Editing a minibinder against a NUDIX hydrolase

The target is a NUDIX hydrolase from Burkholderiaceae.

Target sequence: MPHERNETEDSLTMQRKERAPTRNHDQARPATLIDSVWRVMLRVAFRLARAWWSLRQPEHEGALVAIYVGSMLLLVKPSYRLEWNLPGGSIDPGETPHAAALRELEEEIGLTSHPLRPAGSACGIWDGRRDTVHFFELHLDAMPGLRLDNREIIAVHWASPEELRGLALTDAAAAYCETQL

Starting binder sequence: GGMTWEKLLEYVLSQDGLSEEFKEAFEIAVETGDFALQKAAVKVLFDMLGIEVENYDEVESKDELLEVAEEALQ

Structure prediction before any mutation:
Amino acid sequence: MPHERNETEDSLTMQRKERAPTRNHDQARPATLIDSVWRVMLRVAFRLARAWWSLRQPEHEGALVAIYVGSMLLLVKPSYRLEWNLPGGSIDPGETPHAAALRELEEEIGLTSHPLRPAGSACGIWDGRRDTVHFFELHLDAMPGLRLDNREIIAVHWASPEELRGLALTDAAAAYCETQL
Amino acid sequence: GGMTWEKLLEYVLSQDGLSEEFKEAFEIAVETGDFALQKAAVKVLFDMLGIEVENYDEVESKDELLEVAEEALQ
Repeated sequence: MPHERNETEDSLTMQRKERAPTRNHDQARPATLIDSVWRVMLRVAFRLARAWWSLRQPEHEGALVAIYVGSMLLLVKPSYRLEWNLPGGSIDPGETPHAAALRELEEEIGLTSHPLRPAGSACGIWDGRRDTVHFFELHLDAMPGLRLDNREIIAVHWASPEELRGLALTDAAAAYCETQL
Repeated sequence: GGMTWEKLLEYVLSQDGLSEEFKEAFEIAVETGDFALQKAAVKVLFDMLGIEVENYDEVESKDELLEVAEEALQ
């Protein structure tokens, strides 16, 4: 049974609380039944892939984008792992790292039409793959509207520098933070 | 004959050389009934065991997967 909650009947109190709307930057919609099925399937697929990658240690290239508003860095929460990541993903055959970054921003969070500045790269054995990740940076004047697919990316968080020190980050995101922050 | 998803899962769970992460993912793939996940799970199993199967990409049904697994794991 939903818990009955007396409404905040004081409109003055509501107005005072509305002066702090920046807390809405972490937008996540409730999962539909279909979203929930996809999240389970993606989690299983990722675990199987990671097992195979650990066995074969294939080469992989990715592109990640550090998006800033002031000192706040945008992180995304993948459905299939615990760590926060930067938006981005694998570079497709024949695709430049820059093109991959643009494509992934649109696919994962709905951002388009932004020039990205190259910000170096890092290499490591991450998730069992011999990984090369190209970084890009994007500085915005205000936090943009974002659209999550709610299946691969289930949440976003604008992290302060203090919060970054306490968050579990993917290896690639941590490498970015260690070298660029 | 006679290979079933339940027997294949029992085999996988009994293998000391397979990680618990993989065993859990295999079990969920069996439980979902999803052909693509099951095909991927069986392929990873074969790779971990060093089993090569010709034309694996051409397997198109769960019954074919079980037949291939039965032959490979004898």

Every structure here is a computer model of binder and target together, and every outcome is a prediction drawn from those models, not a measurement.

Ala41, in the binder's third helix, rests against the target's Leu48. What is your call on p.Ala41Phe: keep, cut or indifferent?

Result: Cut; predicted binding worsens sharply. The variant has no reliable modelled placement on the target. Alanine probably fits where the helices approach closely, leaving little room for an aromatic ring. The starting design remains the best design so far.

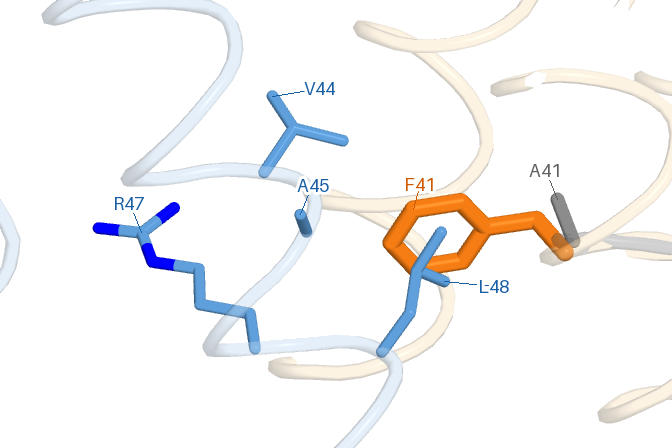
The p.Ala41Phe variant laid onto the earlier design's pose, with the old side chain gray, the new one orange and target Val44, Ala45, Arg47 and Leu48 blue. Only one of the repeated predictions is pictured each time, with dashes for its possible hydrogen bonds; the text follows the consensus of the predictions, so the two can differ.

Leu37, in the same binder helix, lies against a nonpolar patch formed by target Met41, Val44 and Ala45. What is the likely effect of p.Leu37Ile?

Result: A large predicted loss in binding, with no dependable bound arrangement, so leucine stays. Isoleucine is the same size but branches nearer the backbone, which suggests that shape matters here as well as hydrophobicity.

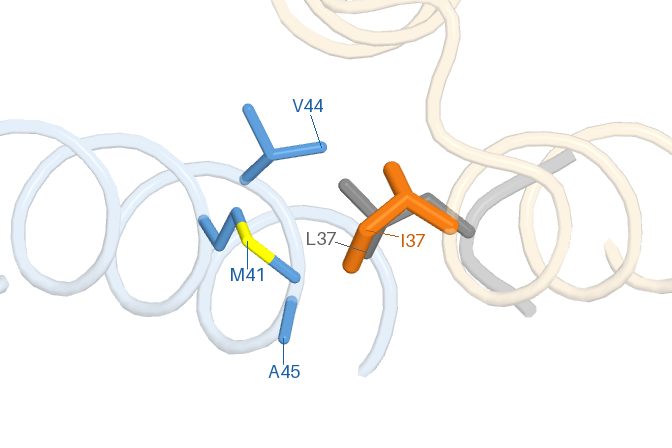
The p.Leu37Ile edit beside target Met41, Val44 and Ala45.

With p.Leu37Val, a smaller side chain replaces the leucine touching target Met41, Val44 and Ala45. How would you characterise the impact on the bound state?

Result: The bound state is predicted to be greatly destabilised, and the edit is dropped. The model cannot settle how this variant sits. Valine shares isoleucine's early branch and may also fall short of the patch.

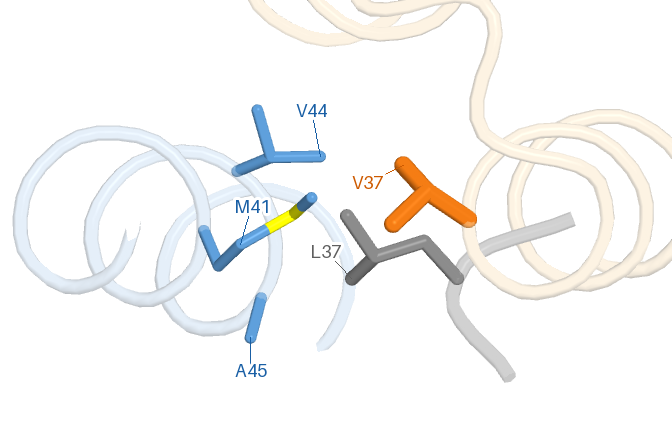
The p.Leu37Val edit with target Met41, Val44 and Ala45.

Asp47, in the binder's third helix, touches and hydrogen-bonds to target Trp52 and forms a salt bridge with target Arg56. Which binds more tightly, the p.Asp47Asn variant or the best design so far?

Result: The best design so far is predicted to, and it stays. The variant's placement is uncertain. Asparagine keeps roughly the shape of aspartate but loses its charge and is a weaker hydrogen-bond acceptor, so the carboxylate may be what suits this spot.

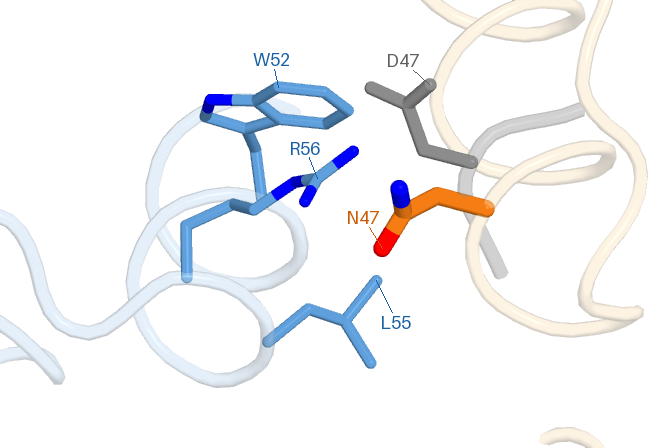
The p.Asp47Asn edit near target Trp52, Leu55 and Arg56.

If p.Leu37Phe put an aromatic ring where the binder's leucine meets target Met41, Val44 and Ala45, would the binder hold on more firmly?

Result: No, far less firmly by prediction, and the edit is discarded. No trustworthy complex emerges. A flat, rigid ring presumably cannot follow the surface that leucine's forked tip fits.

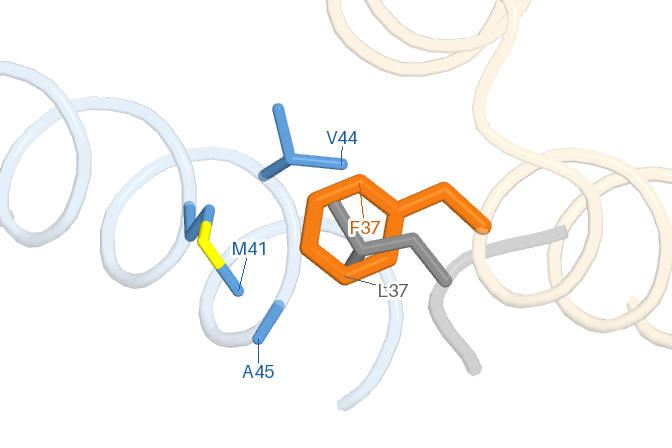
The p.Leu37Phe edit facing target Met41, Val44 and Ala45.

Ile28, in the binder's second helix, leans on target Val44. How does p.Ile28Val alter the interaction?

Result: It leaves the predicted interaction essentially unaltered, so isoleucine is retained. Valine still reaches target Val44, which suggests that isoleucine's extra carbon adds little. The salt bridge from binder Glu24 to target Arg47 disappears from the model without evident cost.

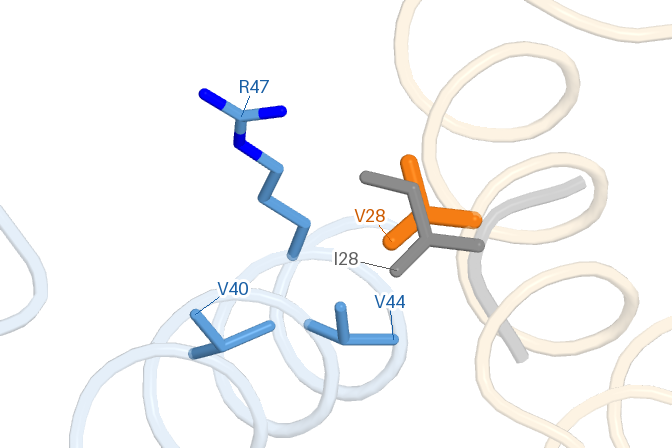
The p.Ile28Val edit among target Val40, Val44 and Arg47.

The edit p.Leu37Trp offers the largest side chain to target Met41, Val44 and Ala45 in place of leucine. Keep, cut or indifferent?

Result: Cut; computed binding is much worse, and the binder finds no convincing position. Smaller, equal-sized and larger nonpolar replacements have all fared badly, so the patch appears to want leucine's particular shape.

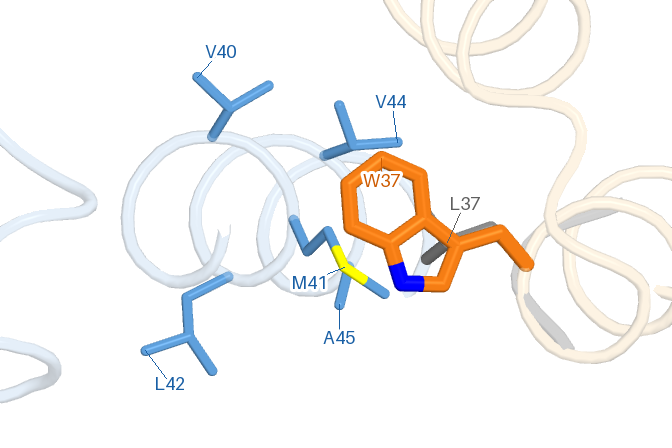
The p.Leu37Trp variant laid onto the earlier design's pose, with target Val40, Met41, Leu42, Val44 and Ala45.

Phe22, in the binder's second helix, covers target Leu48 and Ala51. What would you expect from p.Phe22Leu?

Result: A steep loss in predicted binding, so phenylalanine stays. The model gives no reliable contacts to inspect. Leucine may be too small to span both target residues, or the ring may help hold the binder's own helices together.

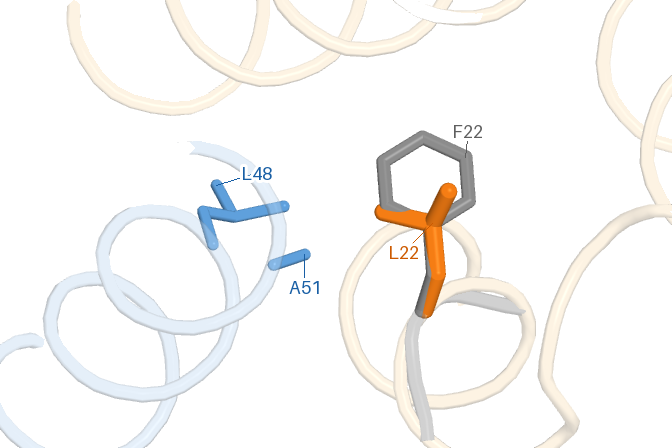
The p.Phe22Leu variant laid onto the earlier design's pose, with target Leu48 and Ala51.

Ala25, a turn further along that binder helix, sits against target Arg47 and Leu48. What does p.Ala25Ile do to the bound state?

Result: The modelled bound state is strongly destabilised, its geometry left in doubt, and the edit is rejected. As at binder position 41, an alanine facing target Leu48 seems to mark a tight spot, where a bulkier group would push the helices apart.

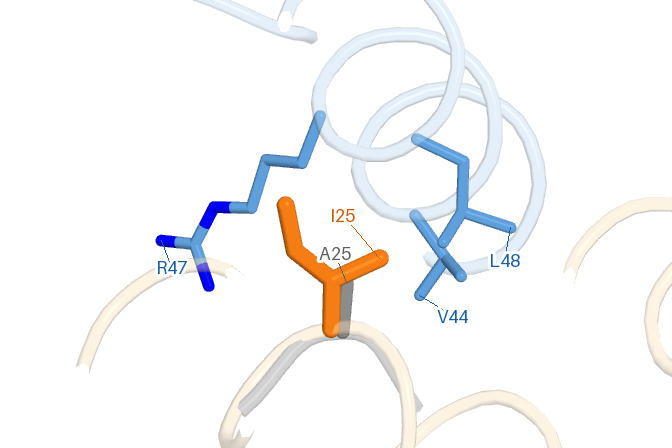
The p.Ala25Ile variant laid onto the earlier design's pose, with target Val44, Arg47 and Leu48.

Asp34, in a binder loop, touches target Met41. Between the p.Asp34Phe variant and the best design so far, which binds more tightly?

Result: The variant is predicted to, and it becomes the best design so far. Phe34 also contacts Met41, and a nonpolar ring is plausibly a better partner for methionine than a carboxylate that prefers water. The gain comes even though binder Asp47 loses its salt bridge to target Arg56.

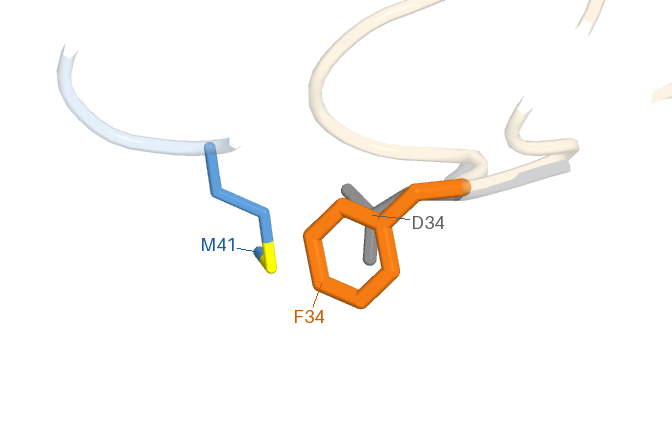
The p.Asp34Phe edit next to target Met41.

With Phe34 in place, binder Ile28 still rests on target Val44. Would the binder hold on more firmly with p.Ile28Glu?

Result: Yes, more firmly according to the prediction, and this edit is carried forward alongside Phe34. Glu28 keeps the contact with Val44 and forms salt bridges with target Arg43 and Arg47. Its carbon stem probably supplies the modest packing that valine also managed, while its tip adds charge pairing. Elsewhere, binder Asp47 regains its bridge to target Arg56, and binder Glu21 stops brushing against target Arg47.

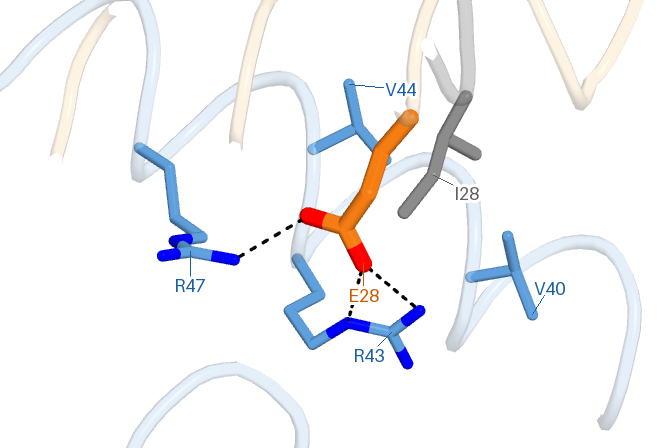
The p.Ile28Glu edit with target Val40, Arg43, Val44 and Arg47.

In the design carrying Glu28 and Phe34, binder Ala41 still meets target Leu48. How does p.Ala41Leu change the interaction?

Result: The predicted interaction is greatly diminished, with no credible docking arrangement, so alanine stays. Leucine is smaller and more flexible than phenylalanine, yet it too fares badly, which strengthens the inference that space is scarce here.

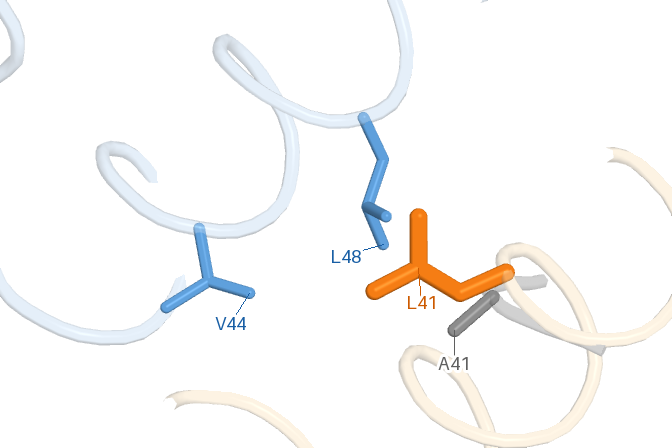
The p.Ala41Leu variant laid onto the earlier design's pose, with target Val44 and Leu48.

The edit p.Asp47Leu puts a nonpolar side chain where the binder's aspartate hydrogen-bonds to target Trp52 and pairs with target Arg56. Would you keep it, cut it or be indifferent?

Result: Cut; predicted binding worsens. Leu47 touches target Trp52, Leu55 and Arg56 but makes neither polar bond, and binder Met48 loses contact with target Ala51. Together with the asparagine variant, this suggests that neither a neutral amide nor nonpolar packing makes up for the carboxylate.

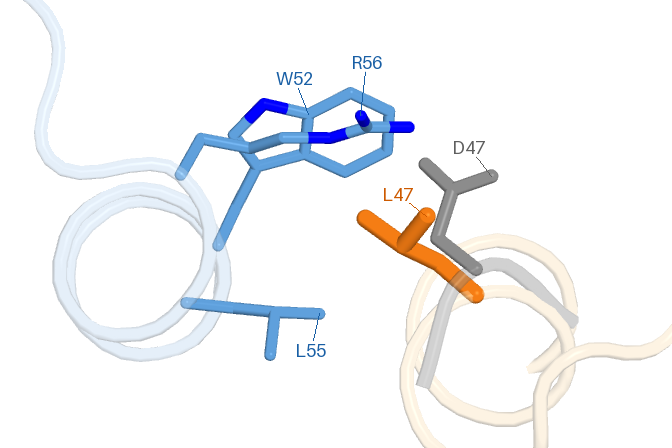
The p.Asp47Leu edit against target Trp52, Leu55 and Arg56.

Glu21, in the binder's second helix, forms a salt bridge with target Arg50. What is the likely effect of p.Glu21Asn?

Result: No real change in predicted binding, so glutamate remains. Asn21 gives up the salt bridge and hydrogen-bonds to target Arg47 instead. One polar contact may offset the other, or both may be too exposed to water to matter much.

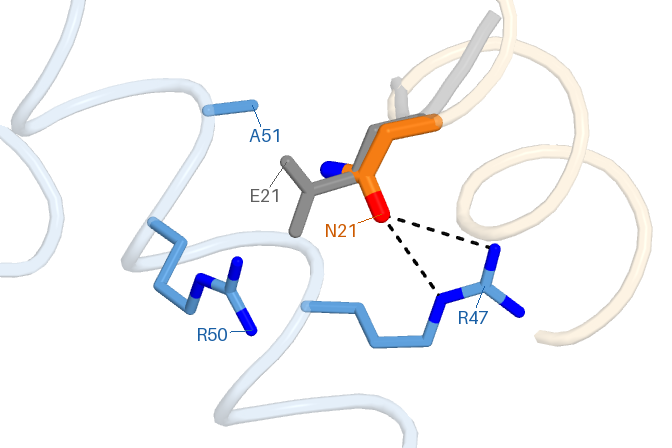
The p.Glu21Asn edit near target Arg47, Arg50 and Ala51.

Met48, in the binder's third helix, touches target Ala51. How would you describe the impact of p.Met48Glu on the bound state?

Result: The computed stability of the bound state is about the same, and the edit is not adopted. Glu48 rests against target Leu55 instead of Ala51. Tolerance of so different a side chain suggests a position at the rim of the interface.

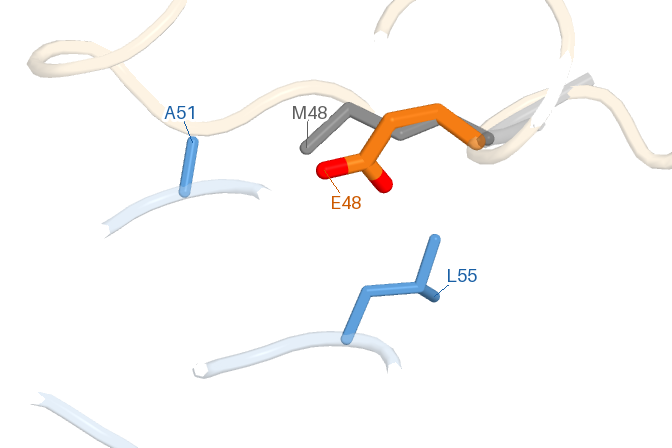
The p.Met48Glu edit with target Ala51 and Leu55.

The best design overall carries p.Ile28Glu and p.Asp34Phe, and it is predicted to bind far better than the starting design. Its interface is modelled with confidence, with Phe34 now touching target Val37 as well as Met41.

Final binder sequence: GGMTWEKLLEYVLSQDGLSEEFKEAFEEAVETGFFALQKAAVKVLFDMLGIEVENYDEVESKDELLEVAEEALQ

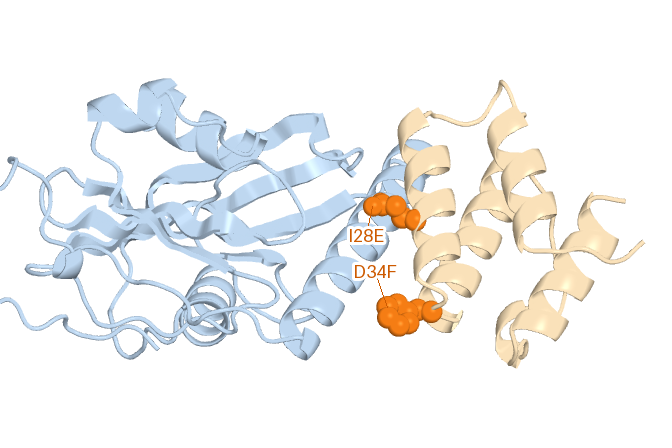
The whole final complex, with the target pale blue, the binder pale orange and the side chains that differ from the start as orange spheres.

So what does this target want from a binder? It offers a helical face with a nonpolar stripe, including Met41, Val44, Ala45, Leu48 and Ala51, bordered by arginines. Along that stripe, the predictions favor an exact fit: leucine at binder position 37, phenylalanine at 22, and small alanines at 25 and 41 where the binder passes over target Leu48. They also favor an aromatic ring over aspartate at loop position 34, beside target Met41.

Along the border, the predictions favor acidic side chains: glutamate at binder position 28 for target Arg43 and Arg47, and aspartate at binder position 47 for target Trp52 and Arg56. Binder positions 21 and 48 look more forgiving, though each has seen only one replacement. Binder Val44 also touches target Trp52 but is untested. The changes to avoid, on these predictions, are enlarging the two alanines, reshaping Leu37, shrinking Phe22 and removing the charge from Asp47.